# Fitting a nanobody to the loops of a thioredoxin

A protein surface made largely of loops poses a mixed chemical problem. Greasy side chains lie beside exposed backbone, so a binder has to cover the first without stranding the polar groups of the second. Our site was of this kind, on a thiol-disulfide isomerase or thioredoxin from Gammaproteobacteria, and the binder was a nanobody. Every structure and binding outcome here was computed, and none was measured in an assay.

Target sequence: MVYPAPLLSGQKTLLAMTFACSALFSTQTMAEPELAPSLDLPTSEGRVSLADLRGKVVLVDFWASWCGPCRQSFPWMNTLQEKYQNQGLEVVAVNLDQEAEAAAAFLSAIPADFTVAYDPDGVTPEAYGVMGMPSAYLIDREGRIHSQHIGFHIDRIDNYEAEIQSLLQAEATSN

Starting nanobody: EVQLVESGGGVVQPGGSLRLSCVASRISISSLQMAWYRQTPGNQRDWLATILIDGRTFYADSVKGRFTVSRDNAKNTVYLQMNSLRPEDTALYYCRDLWNDYWGQGTLVTVSS

Predicted complex (target, then binder):
């Protein structure tokens, strides 16, 4: 089974593209979204697996206790989870702290109302091609990466929410 | 005012090495997430490498194994060690404070025979 450079593999196919005749890869906007790399990680209550979340829109967020902007994004993600959970949104925040006490201190100060998963070895962010913290990946109901956002920018949160709404609405009609 | 100033660019032959420096002023890199980018004419800036506060590093596939990002907090400086340089590495190289979105003005690297 061939894993991963999944975020990059499509880039090499050929030329680019592409296209149309096939052998592509040039570059593909509007191309089919790729499946997200697998995620199967411990949580405080057991484990979370992206495969078990098929059918939901998933916001995967990579964070650490030393991440200043993560202190701003957590309250926002709490509101998203509350607002959209019953429409099929699942927020999964993947912690990268190497020391569990640091993550616990952060969560004591800024509680998460969503799933927190732990990856101190950093295997998952490498598979996702994370460029920095925070990074978030919006994953559609078929498990494909729709978009990626690096950093947390308060002037863009309405756009992020609109993307989430679009995935929730579109997938509800095409079941 | 916060400044990031890159240096160390120059002309080098294919297969050669360069070390770029990015000196920050008015902001401490020890509490930041710092990255290197490069830009060729007519293209957007491409991400190359990031160094996190806890010292972990991430690299773009195009430079993995050839480039190394590091920092010296006492000198408030981030480095990019570039080895096995290729003509395709010719670009203007920038450092960036990813959290506050400050950029340096860039240092030019030319790889040519």

Numbering runs sequentially along each chain and follows no antibody scheme. A script chose the substitutions, making each variant from the best design so far, called the template.

## CDR1 and the contacts around target Trp66

The S31L variant's predicted engagement with the target faded sharply. Binder Ser31, in CDR1, had made no lasting contact, yet with leucine there the model could not place the nanobody reliably. The contacts did not explain this.

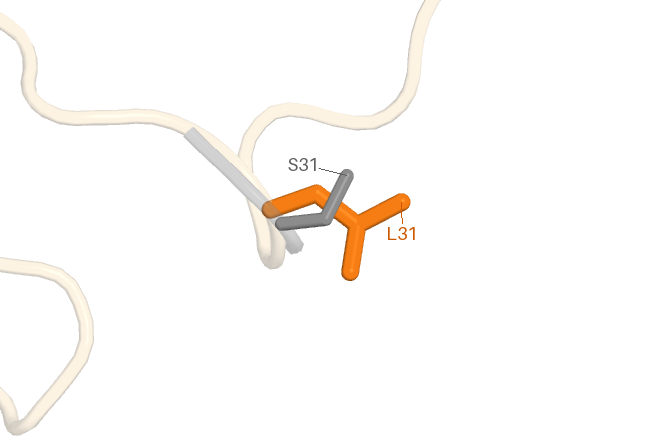
S31L, with no target residue near enough to draw; close-ups show the old side chain in gray, the new in orange and target residues in blue. These views use one predicted model apiece and draw its polar contacts as dashes; the description keeps to bonds found in a majority of the models.

By the model's reckoning, L52I was a weaker binder than the template. In CDR2, Leu52 had rested against target Trp66 and Met133, whereas isoleucine reached only Trp66. Binder Gln33 gained contact with that tryptophan, but binder Asp54 lost its hydrogen bond to it. Moving the side chain's branch toward the backbone may have disturbed the local fit.

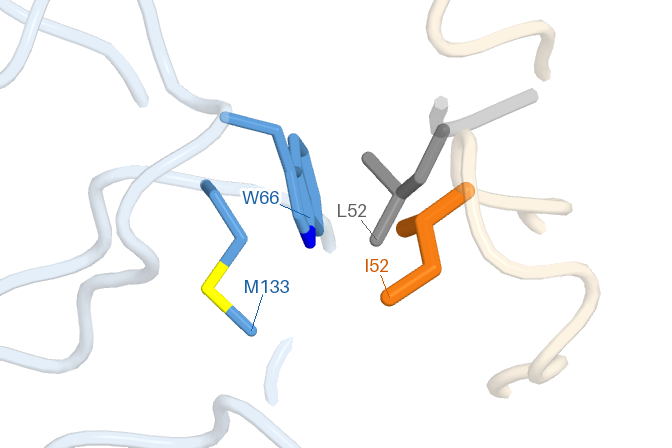
L52I with target Trp66 and Met133.

With D54Y+W99F, the binder likely ranked far below the template, and no dependable pose emerged. Asp54 had packed against target Trp66 and hydrogen-bonded to it. Trp99, in CDR3, had covered target Trp66, Cys67 and Pro69 and hydrogen-bonded to the Met133 backbone. Phenylalanine lacks tryptophan's ring NH, but this pair could not show which substitution mattered.

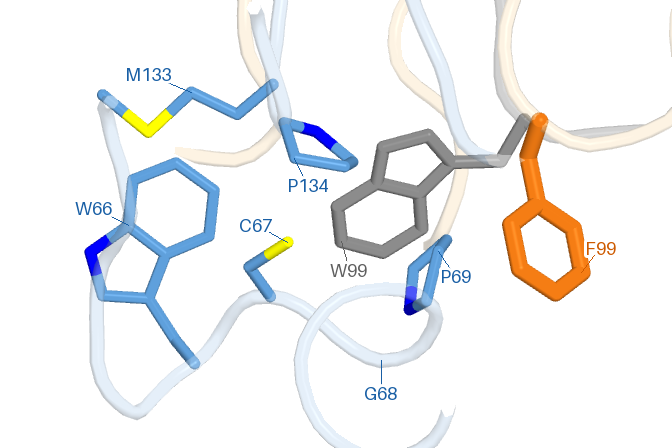
W99F with target Trp66, Cys67, Pro69 and Met133.

Predicted affinity following R56P turned out much lower. Arg56, in CDR2, had hydrogen-bonded to the backbone of target Leu96 and Pro120 while lying against Leu96 and Gln98. Proline has neither arginine's reach nor its hydrogen-bond donors, which may be why the complex became uncertain.

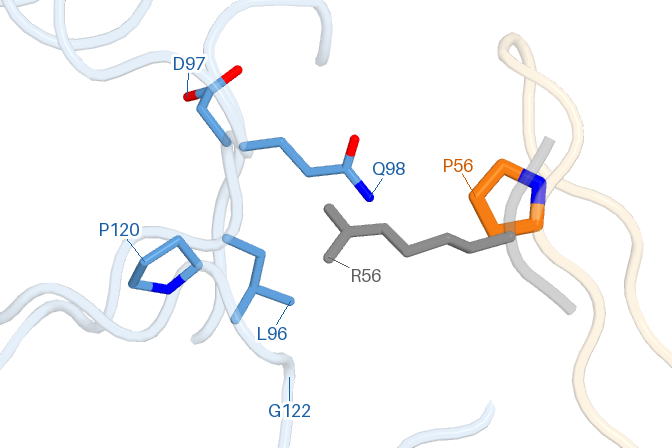
R56P with target Leu96, Gln98 and Pro120.

## CDR2, from target Trp66 to Met131

The L52V+F58Y variant's engagement with the target likely remained steady, and the template was kept. Binder Val52 held target Trp66 but lost Met133. Further along CDR2, Phe58 had touched target Pro125, Val130 and Met133, and tyrosine gave up only Val130. Leucine's contact with Met133 was apparently dispensable here, though Tyr58 may have compensated.

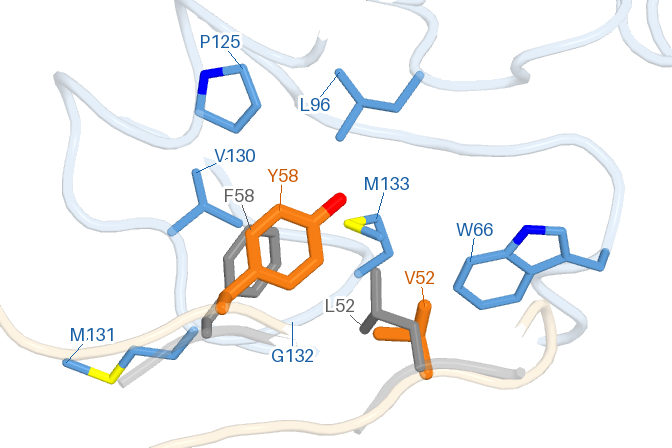
L52V+F58Y with target Trp66, Pro125, Val130 and Met133.

The model judged L52Q a weaker binder than the template. Glutamine touched target Trp66 and Met133 just as leucine had, so lost contacts were not the explanation. A polar amide was probably a poor partner for those greasy side chains.

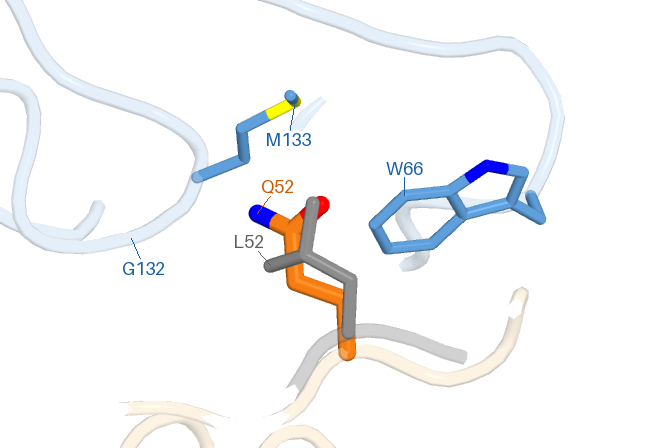
L52Q with target Trp66 and Met133.

With D54Y alone, the binder likely fell far below the template. Aspartate's snug, hydrogen-bonded contact with target Trp66 gave way to an unresolved pose, perhaps because the tyrosine ring was too bulky. This substitution was enough to account for the earlier D54Y+W99F result, leaving the effect of W99F unknown.

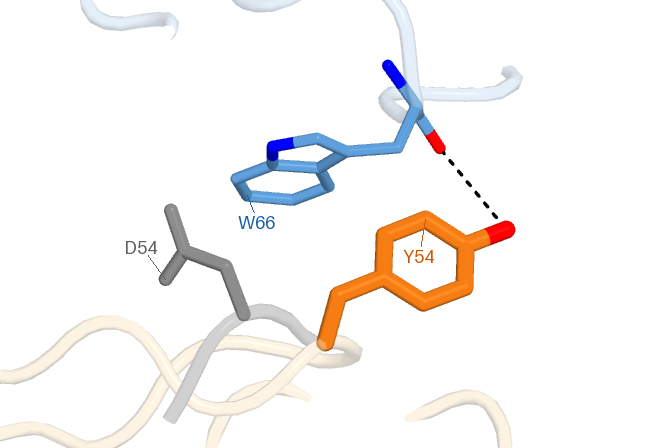
D54Y with target Trp66.

Computed affinity following I53Q+D54E came out far lower, with no trustworthy placement of the binder. Both original CDR2 residues had leaned on target Trp66. Glutamine made a hydrophobic position polar, and glutamate kept aspartate's charge but extended it by a carbon. Either could have spoiled the fit.

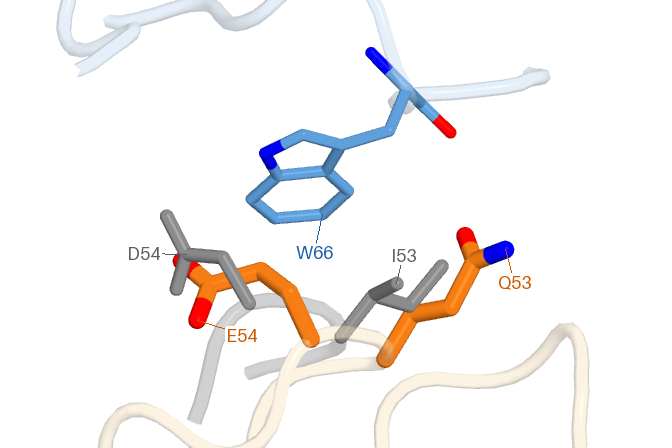
I53Q+D54E with target Trp66.

The T50Y+I53F variant's modelled engagement dropped steeply. Binder Thr50 had touched target Met131 and hydrogen-bonded to its backbone, while Ile53 sat against Trp66. With aromatic rings at both positions, the model settled on no convincing arrangement. Crowding was a plausible cause, though neither substitution was tried alone.

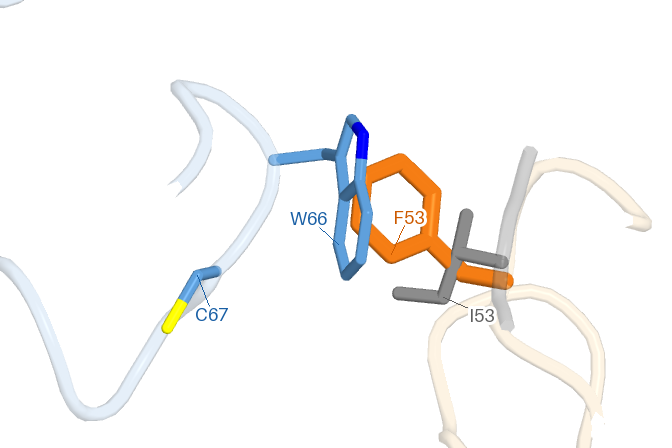
I53F with target Trp66 and Cys67, the variant laid onto the earlier design's pose.

By the model's reckoning, I53P+F58L was a stronger binder than the template. Proline kept isoleucine's contact with target Trp66, while Leu58 traded phenylalanine's partners, target Pro125, Val130 and Met133, for Met131. Binder Gln33 picked up Trp66, and binder Arg56 stopped packing against target Leu96. Proline may have stiffened CDR2, and leucine may have suited the flexible methionine, but their contributions could not be separated. This variant became the template.

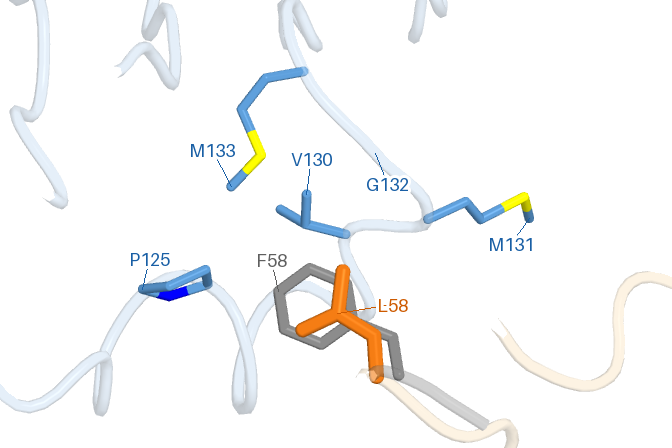
F58L with target Pro125, Val130, Met131 and Met133.

## Around target Gly132 and Trp66

With Q33G, the binder likely ranked far below the new template. Gln33, in CDR1, had touched target Trp66, Gly132 and Met133 and hydrogen-bonded to the Met133 backbone. Glycine left no side chain for either job, which probably explained the lack of a credible pose.

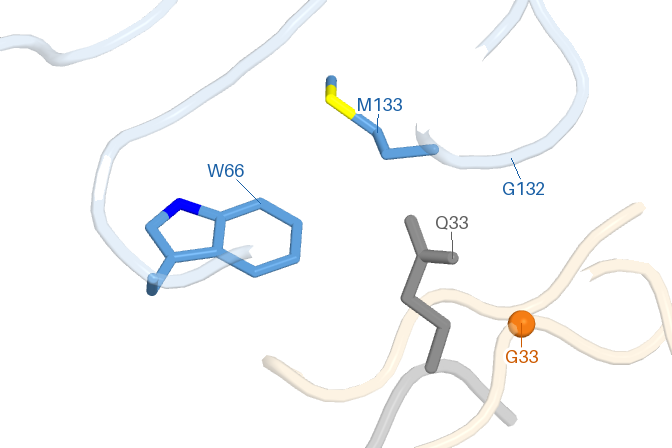
Q33G with target Trp66, Gly132 and Met133.

Predicted affinity following P53G turned out lower. Where proline had rested on target Trp66, glycine only grazed it. Binder Trp99 gained contact with target Gly68 but lost its hydrogen bond to the Met133 backbone. Less hydrophobic surface and a looser loop could both have contributed.

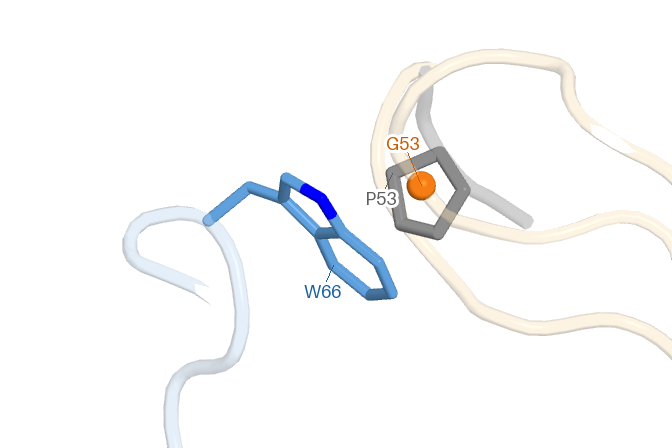
P53G with target Trp66.

The L98F variant's engagement with the target likely intensified. Binder Leu98, in CDR3, had merely brushed target Met131 and Gly132. Phenylalanine settled against Gly132 and reached target Ile150 on a strand, although binder Gln33 lost contact with Trp66. Glycine leaves its backbone exposed, and a flat ring probably covered that surface better. L98F joined I53P+F58L in the template.

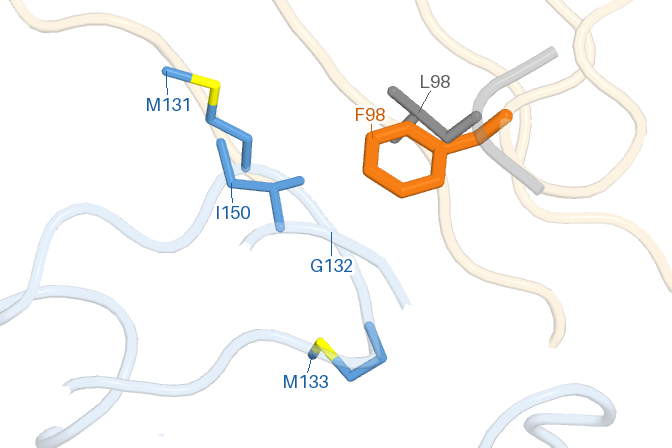
L98F with target Met131, Gly132 and Ile150.

In the model's estimate, D54L was a weaker binder than this template. Leucine still packed against target Trp66 but could not make aspartate's hydrogen bond. Since the two side chains have similar shapes, the polar group seemed to be what was missed.

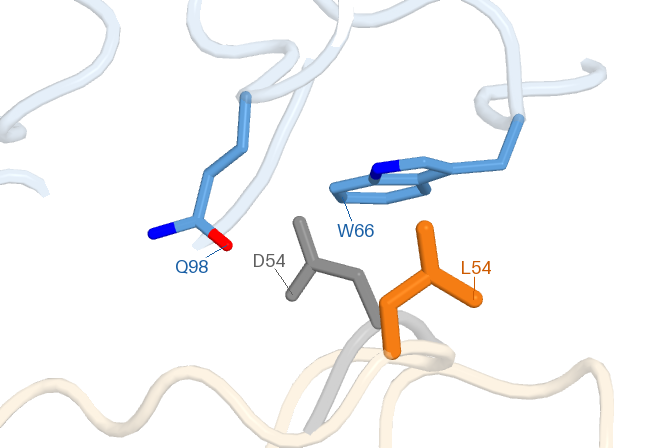
D54L with target Trp66 and Gln98.

With F98Y, the binder likely placed below the template. Tyrosine kept phenylalanine's contact with target Ile150 but lost Gly132, and binder Leu52 came away from target Met133. The added hydroxyl may have pushed the ring out of its seat.

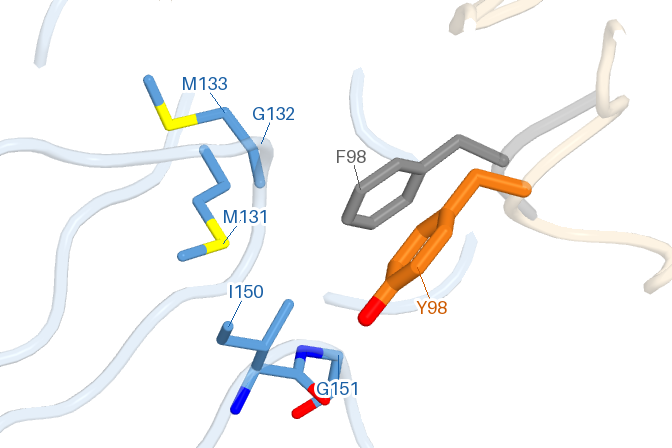
F98Y with target Gly132, Met133 and Ile150.

## The whole interface

The best design carried I53P+F58L+L98F and was predicted to bind far better than the starting nanobody, with a confidently modelled interface.

Final nanobody: EVQLVESGGGVVQPGGSLRLSCVASRISISSLQMAWYRQTPGNQRDWLATILPDGRTLYADSVKGRFTVSRDNAKNTVYLQMNSLRPEDTALYYCRDFWNDYWGQGTLVTVSS

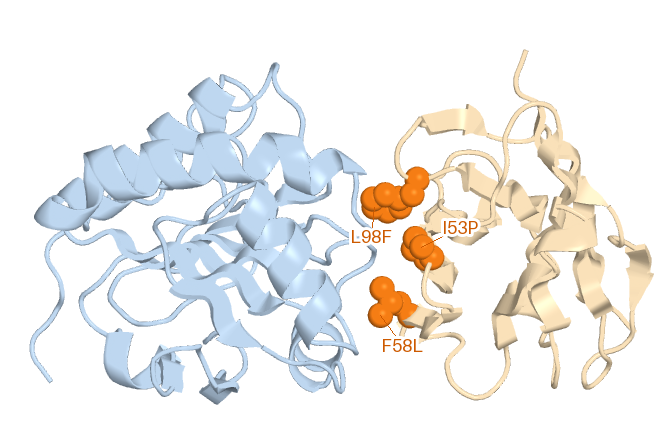
The final complex, with the target in pale blue, the binder in pale orange and side chains that differ from the start as orange spheres.

The predictions favored a binder that surrounded target Trp66 with Leu52, Pro53, Asp54 and Trp99. Position 52 did best with a nonpolar side chain, leucine or possibly valine, which held level only alongside Tyr58. Position 53 preferred proline to glycine, and position 54 preferred a short, hydrogen-bonding aspartate.

Exposed target backbone was met by polar groups: binder Gln33 and Trp99 at Met133, Thr50 at Met131, and Arg56 at Leu96 and Pro120. Nonpolar cover came from binder Leu58 and Trp47 on target Met131, and from Phe98 on Gly132 and Ile150. Binder Lys64 also formed a salt bridge with target Glu126, though neither it nor Trp47 was varied.

The predictions weighed against glycine at binder positions 33 and 53, proline at 56, isoleucine or glutamine at 52, tyrosine or leucine at 54, and leucine at 31. At position 98, they favored a plain aromatic ring over both leucine and tyrosine.